# A minibinder interface on 7,8-dihydroneopterin aldolase

The target was 7,8-dihydroneopterin aldolase from *Ruficoccus*, an enzyme of folate biosynthesis. Its site combined helical surfaces, bearing both nonpolar and charged side chains, with neighbouring loops. All structures and binding outcomes described here were predicted computationally rather than measured.

Target sequence: MDSIQIDGIEAFGFHGVYAHERENGQNFTAHAKLSLPLGKVGRSDALADTVNYVEVIAVVREVLSGPAFDTLEAVAETASALILERFPLVCAVELTVVKPEAPIENFGGRVSVTVVRERGE

Starting 87-residue minibinder: GEKVKKEDFKELYKLLEKIKRLIEELEKKGSSANIKFYYKLYKKSAKSAERAEKIINEKLKRYHFREQYGFAKLLYEVLEEAVEKSQ

The predicted pose of the binder on its target:
């Protein structure tokens, strides 16, 4: 299915279970793949036939900066659910949330969670 | 810098009450799967607002107020739209 890919959505948030995460916060990154048919807008050139990705970015940012969740899975679940509810043209969302500095001893990498959610199955 | 007034939190709590009313309205119309999820978001948002109000550091308090208000506004808008679609 055709898609819109939005990479590098950043916002400061307090998600996590460790005290320093809840007290200090960190800059989370999200990536969203929106699955929707793009043939109609490709022919019509009408904004009403597509999704305004500026608005999708705003939704994701509000979730990333919003109430703190204990898990990245809950953040991704929340963002994907609100996208599907608000943007009826979107058939499916693949939402990735990246924690930039995982509090794991001797680990210099990143942890990310990806959820895939489809409309009303 | 700017201080968060008691009236600002009063407005946030009013917005949260409107969110609760919209969820109750959706519940009456029979969407139970999304309803449990929306109640969880409402409760988490309400708890976060209460925590923000208790913050002593004014800069940190103002930051959390703004972010909680922003999320609450998003949730309210999403729910308001959902109620309209269900009519």

Initially, the binder's second helix placed Phe37 and Leu41 against target Thr78, and Lys44 and Ser48 against target Pro67. On its third helix, Phe71 covered target Val63, Gly66 and Pro67, while Glu77 and Glu81 formed salt bridges with target Arg86. Each candidate added two replacements to the best design so far.

## The second helix and the Phe14 contact

The p.Asn34Lys/p.Phe37Tyr candidate was predicted to engage the target far less strongly than the starting design did. Binder Lys34 gained a salt bridge with target Glu85, and binder Tyr37 hydrogen-bonded to target Thr78 where phenylalanine had packed. Binder Lys85 lost its backbone bond to target Glu85. Burying a hydroxyl may have cost more than the new bonds repaid.

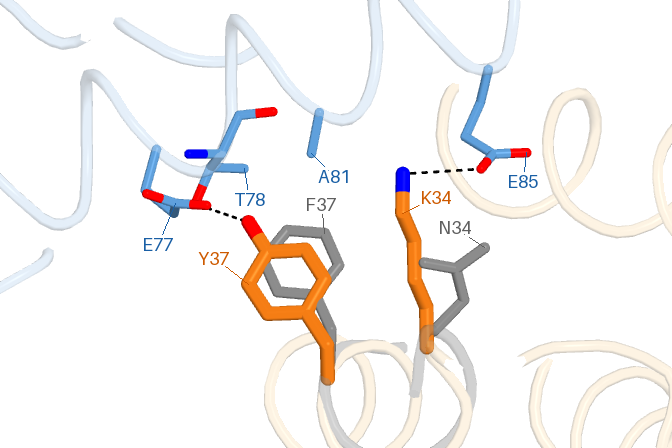
Replacements p.Phe37Tyr and p.Asn34Lys, old side chains in gray and new in orange, beside target Thr78, Ala81 and Glu85 in blue. Throughout, dashed lines are the polar contacts of just the one model drawn; some don't hold up in repeat predictions, and the text doesn't count them.

The affinity of p.Ser48Val/p.Gly70Asn was estimated to be far lower than that of the starting design. Binder Ser48 had rested on target Pro67, and binder Gly70 had grazed target Glu62. The candidate could not be placed reliably, so crowding by the larger side chains remained a conjecture.

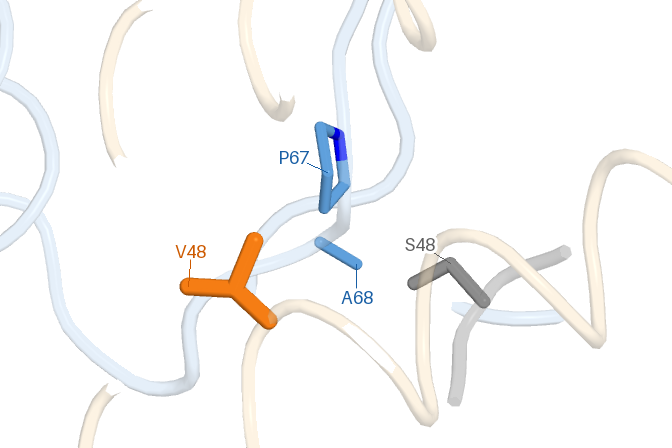
Replacement p.Ser48Val, overlaid on the earlier pose, near target Pro67 and Ala68.

In the predictions, p.Tyr38Phe/p.Leu60Lys seemed to leave affinity higher, and both replacements were carried forward. Binder Phe38 lay against target Glu85 instead of hydrogen-bonding to it. Binder Lys60 just reached target Glu23, whereas leucine had lacked a stable partner. Either shedding the hydroxyl or bringing opposite charges together could have helped.

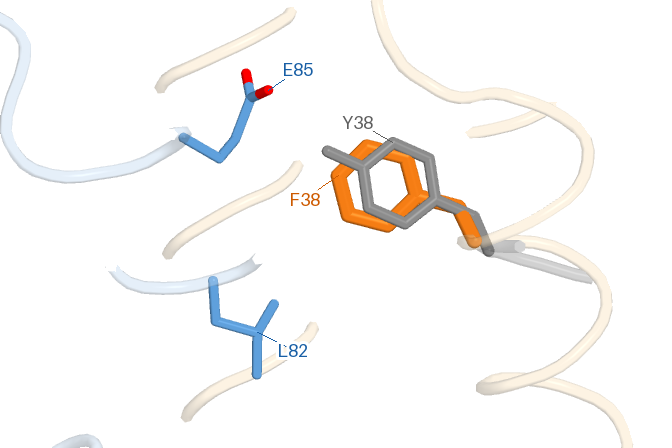
Replacement p.Tyr38Phe beside target Leu82 and Glu85.

The computed affinity conferred by p.Ser45Phe/p.Lys60Leu trailed that of the best design so far. Binder Phe45 covered target Pro67, which serine had only skimmed, but binder Lys44 and Ser48 lost their hold on that proline, suggesting that the ring displaced them. Binder Leu60 also gave up the approach to target Glu23.

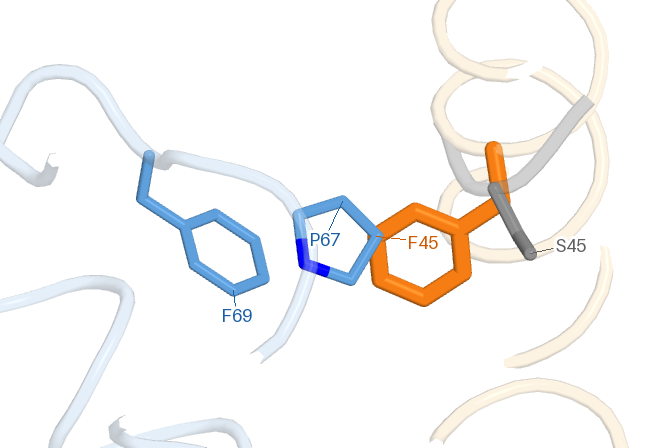
Replacement p.Ser45Phe beside target Pro67 and Phe69.

The modelled interaction made by p.His64Leu/p.Glu84Lys lost strength against the best design so far. Binder Leu64 met target Phe14 as histidine had, and binder position 84 had no persistent contact before or after. One hydrogen bond appeared elsewhere and another vanished, leaving no clear explanation.

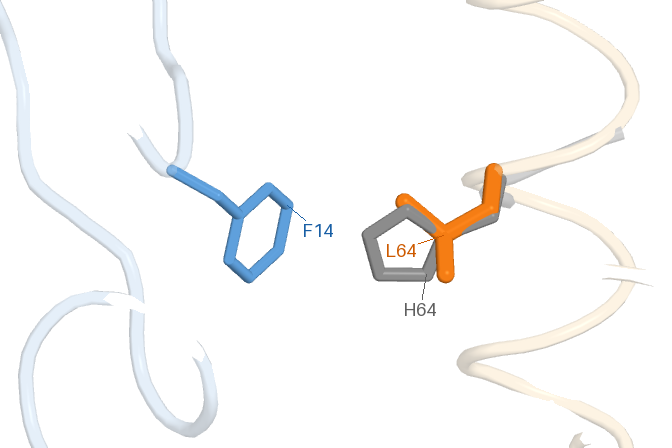
Replacement p.His64Leu beside target Phe14.

## The third helix along Ser65, Glu85 and Arg86 of the target

The p.Glu77Lys/p.Val78Arg candidate was predicted to engage the target far less strongly than the best design so far. Binder Lys77 abandoned the salt bridge to target Arg86. Binder Arg78 put a positive charge beside that arginine and lost valine's packing with target Leu82 and Glu85. Attraction had probably turned to repulsion.

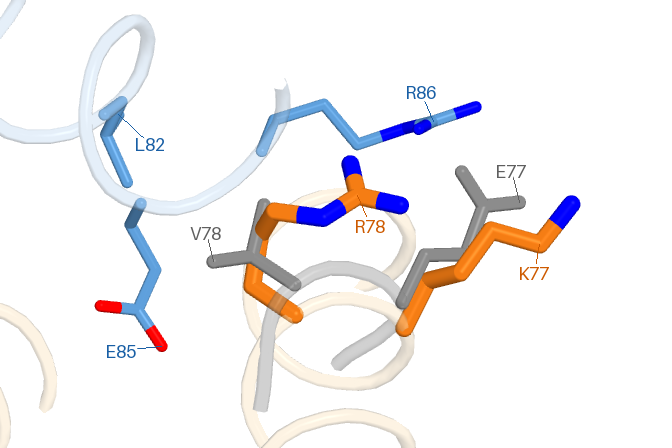
Replacements p.Val78Arg and p.Glu77Lys near target Leu82, Glu85 and Arg86.

The affinity of p.Glu67Arg/p.Glu81Pro was estimated to be close to that of the best design so far, which was retained. Binder Arg67 replaced an acid lying near target Glu62, reached target Phe14 and bonded to the backbone of target Ser65 and Gly66. Binder Pro81 made no lasting contact, and both salt bridges to target Arg86 disappeared. Gains and losses may have cancelled.

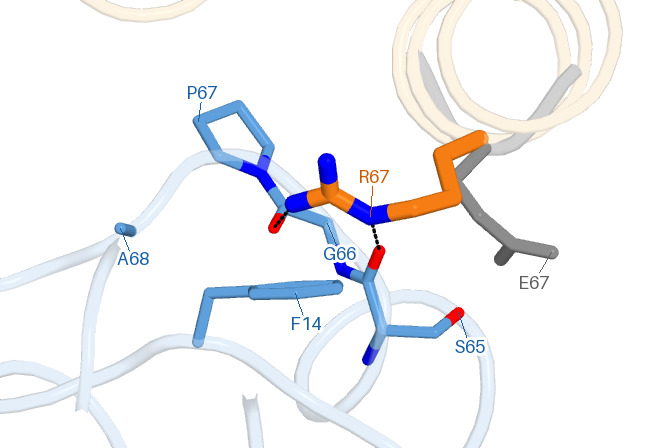
Replacement p.Glu67Arg near target Phe14, Ser65 and Gly66.

Together, p.Glu67Gly and p.Lys85Arg appeared to leave predicted affinity higher, and this candidate became the best design so far. Binder Gly67 surrendered a hydrogen bond to target Ser65 but removed the negative charge near target Glu62. Binder Arg85 kept lysine's bond to the backbone of target Glu85 and added a salt bridge to its side chain. Better charge matching at either position was a plausible cause.

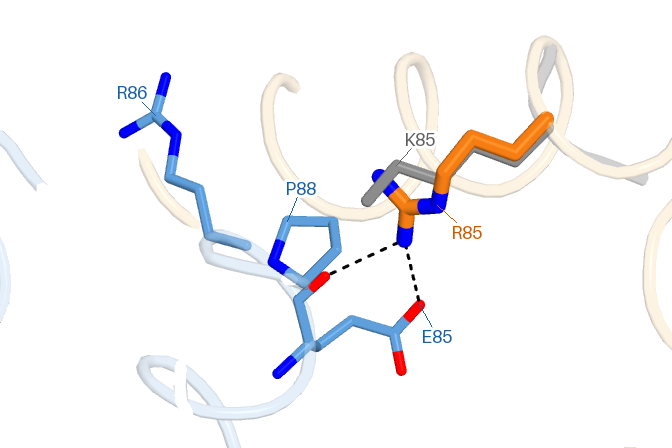
Replacement p.Lys85Arg near target Glu85, Arg86 and Pro88.

## The nonpolar centre and its flanks

The computed affinity conferred by p.Leu41Pro/p.Glu81Leu fell far behind that of the best design so far. Binder Leu41 had nestled against target Phe69 and Thr78, and binder Glu81 had paired with target Arg86. No dependable binding arrangement emerged. Proline may have distorted the second helix, and leucine could not supply the charge pair.

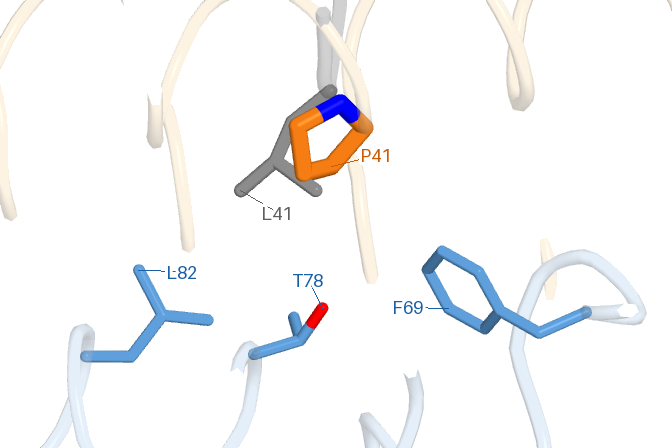
Replacement p.Leu41Pro, overlaid on the earlier pose, near target Phe69, Thr78 and Leu82.

The modelled interaction made by p.His64Asn/p.Ala82Tyr weakened relative to the best design so far. Binder Asn64 stayed on target Phe14 and added a backbone bond to target Ser65, while binder Tyr82, like alanine, only brushed target Glu85. That glutamate lost its packing with binder Val78 and its salt bridge with binder Arg85, perhaps outweighing the new bond.

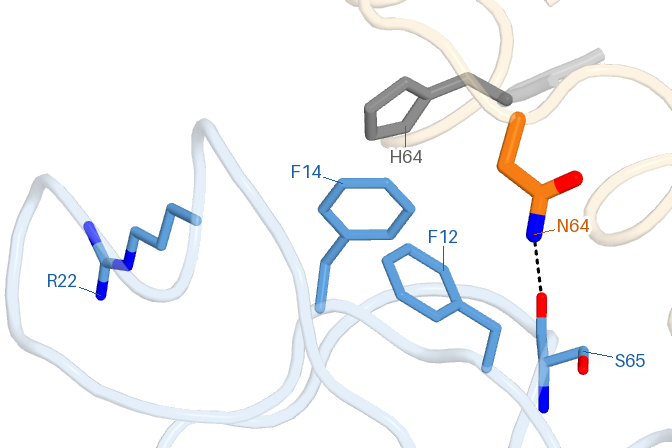
Replacement p.His64Asn near target Phe14 and Ser65.

The p.Asn34Ser/p.Phe38Ile candidate was expected to engage the target less strongly than the best design so far. Binder Ser34 turned a marginal contact with target Glu85 into a hydrogen bond, and binder Ile38 touched target Leu82 as well as Glu85. Binder Gln68 left target Pro67, but the contacts otherwise offered little reason for the decline.

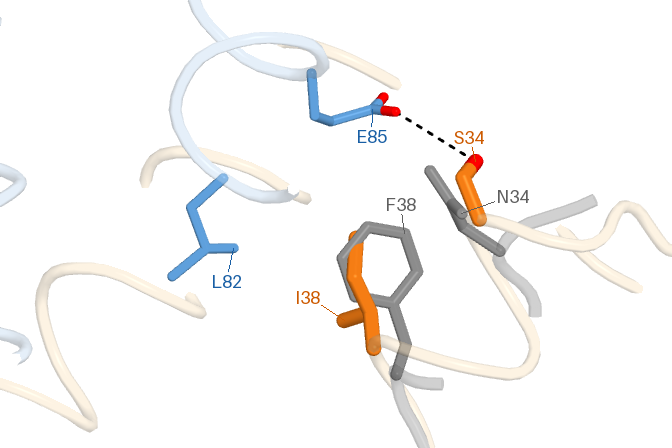
Replacements p.Phe38Ile and p.Asn34Ser beside target Leu82 and Glu85.

The affinity of p.Val78Ile/p.Glu81Arg was estimated to be far below that of the best design so far. Binder Ile78 kept valine's partners, but binder Arg81 confronted target Arg86 with a like charge, and both salt bridges there were lost. Binder Arg85 also lost its backbone bond to target Glu85. Repulsion seemed a likelier cause than the extra bulk.

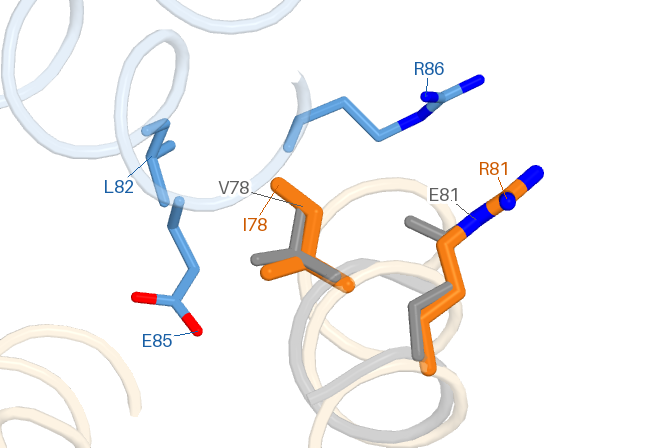
Replacements p.Val78Ile and p.Glu81Arg near target Leu82, Glu85 and Arg86.

## The target loop around Pro67

By prediction, p.Phe38His/p.Lys44Trp seemed to leave affinity lower. Binder His38 still lay against target Glu85. Binder Trp44 rested on target Ala68 and Phe69, but lacked lysine's contact with target Pro67 and its hydrogen bond to the Ala68 backbone. A slender, flexible donor may have suited this loop better than a broad ring.

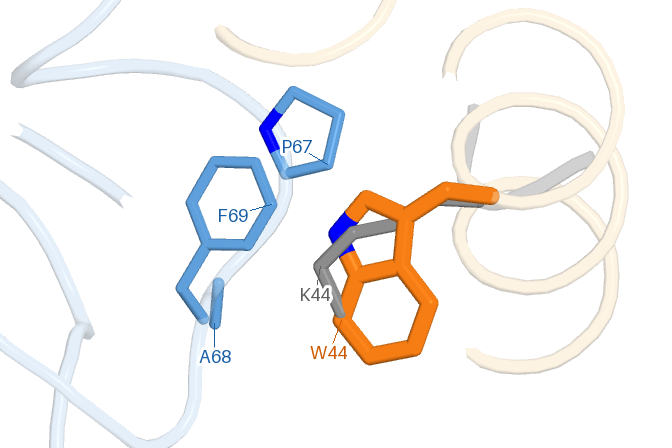
Replacement p.Lys44Trp beside target Pro67, Ala68 and Phe69.

The computed affinity conferred by p.Ser45Phe/p.Gly67Trp trailed that of the best design so far. Binder Trp67 spread over target Phe12, Phe14 and Ser65, well beyond glycine's reach. However, as binder Phe45 settled on target Pro67, binder Lys44, Ser48 and Gln68 all lost contact with it, again suggesting competition for space.

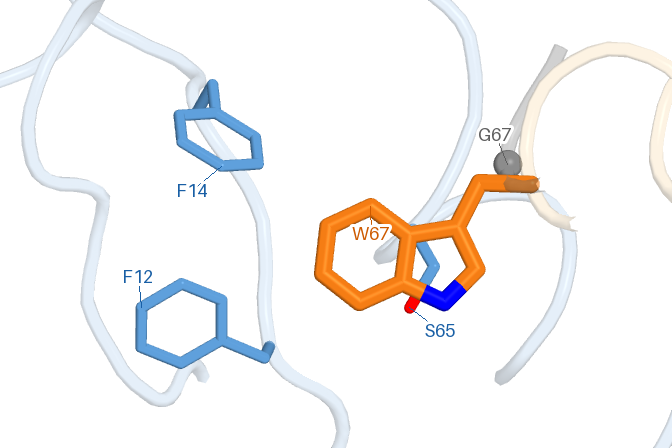
Replacement p.Gly67Trp near target Phe12, Phe14 and Ser65.

The modelled interaction made by p.Phe71His/p.Glu81Asp lost a great deal of strength against the best design so far. Binder His71 retained target Val63, Gly66 and Pro67 but not Thr78, and the shorter binder Asp81 scarcely reached target Arg86. A polar ring in a largely nonpolar site and the missing salt bridge could each have contributed.

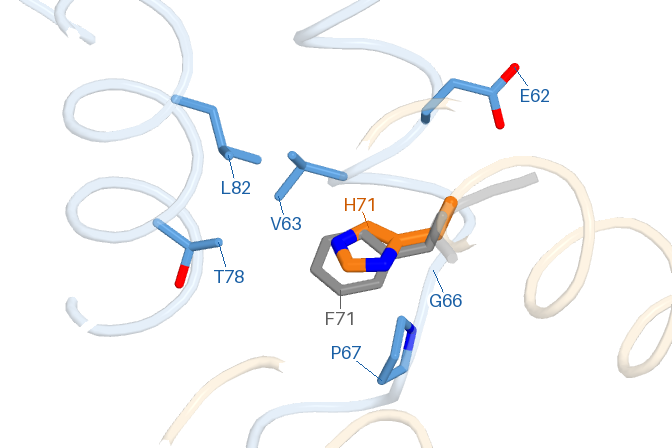
Replacement p.Phe71His among target Val63, Gly66, Pro67 and Thr78.

## The charged margins

The p.Ser45Thr/p.Glu77Tyr candidate was predicted to engage the target less strongly than the best design so far. Binder Thr45 made fuller contact with target Pro67. Binder Tyr77 leaned on target Arg86 without a salt bridge, and binder Glu81 also disengaged from it. The added packing apparently failed to compensate.

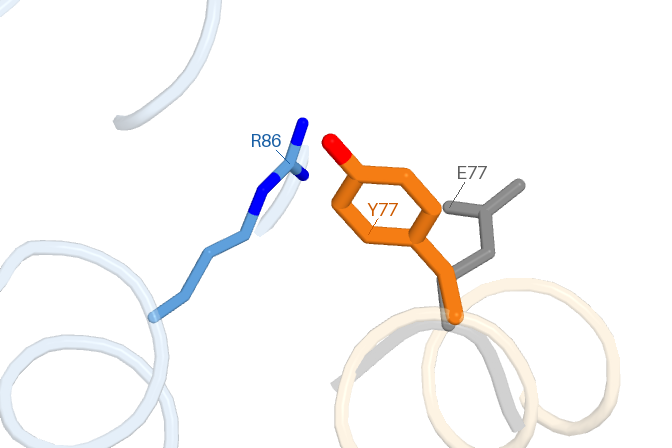
Replacement p.Glu77Tyr beside target Arg86.

The affinity of p.Gly67Asn/p.Glu77Asp was estimated to be near that of the best design so far, and neither replacement was kept. Binder Asn67 gained a bond to the backbone of target Ser65, while binder Phe71 lost target Thr78. Binder Asp77 preserved the salt bridge with target Arg86, suggesting that a shorter acid sufficed here.

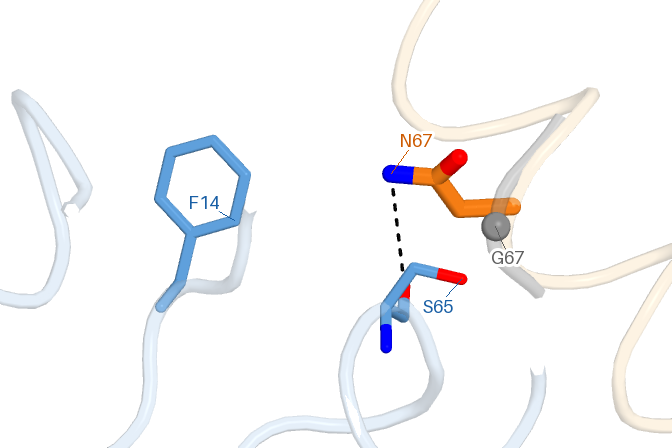
Replacement p.Gly67Asn near target Phe14 and Ser65.

The pair p.Ala82Leu/p.Arg85Met appeared to leave computed affinity lower. Binder Leu82 remained at the fringe of target Glu85, while binder Met85 lost both of arginine's polar links to that residue. This loss probably mattered more than a new hydrogen bond between binder Lys61 and target Asn24.

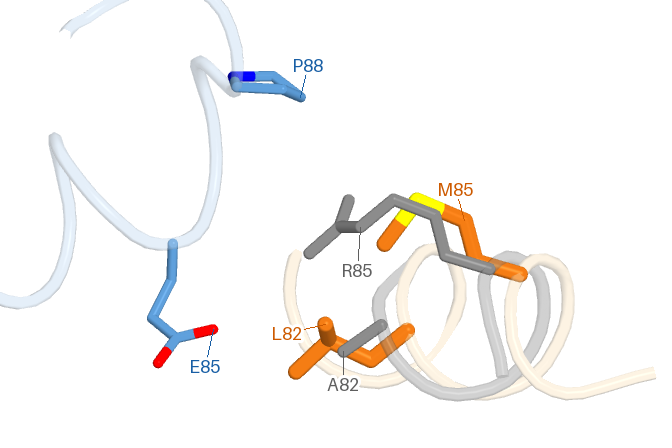
Replacements p.Arg85Met and p.Ala82Leu near target Glu85 and Pro88.

The predicted affinity conferred by p.Lys60Leu/p.Glu77Gln roughly equalled that of the best design so far, which stayed unchanged. Binder Lys60, by then salt-bridged to target Glu23, gave way to a leucine resting on target Phe14. Binder Gln77 held target Arg86 through a hydrogen bond instead of a salt bridge. The substitute contacts may have covered the losses.

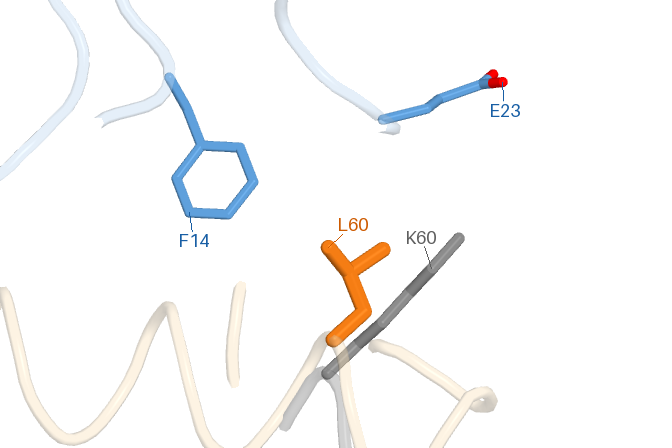
Replacement p.Lys60Leu near target Phe14 and Glu23.

## The whole interface

The best design overall carried p.Tyr38Phe, p.Leu60Lys, p.Glu67Gly and p.Lys85Arg. It was predicted to bind more strongly than the starting design, with a confidently modelled interface.

Final sequence: GEKVKKEDFKELYKLLEKIKRLIEELEKKGSSANIKFFYKLYKKSAKSAERAEKIINEKKKRYHFRGQYGFAKLLYEVLEEAVERSQ

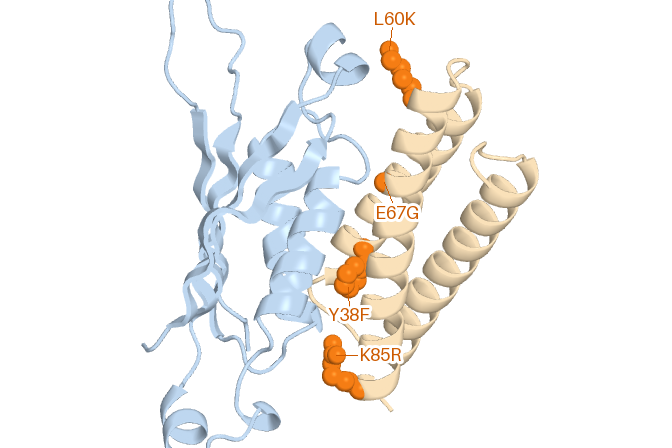
The final complex, with the target in pale blue, the binder in pale orange and side chains differing from the start as orange spheres.

The predictions favored a nonpolar centre, with binder Phe37, Leu41 and Phe71 around target Thr78, supported by binder Phe38, Leu74 and Val78. Binder Lys44, Ser48 and Gln68 lined target Pro67, with a small serine at binder position 45, and binder His64 met target Phe14. At the margins, they favored complementary charges: binder Arg85 for target Glu85, and binder Glu81 for target Arg86, assisted by an acid or glutamine at binder position 77. Binder position 67 suited a small neutral residue, while the pairing of binder Lys60 with target Glu23 appeared replaceable.

The predictions disfavored positive charges facing target Arg86, bulk at binder position 45, more polar rings at binder positions 37 and 71, and proline at binder position 41. Because replacements came in pairs, these individual preferences remained inferences. Added contacts often accompanied weaker predicted binding when established ones were lost.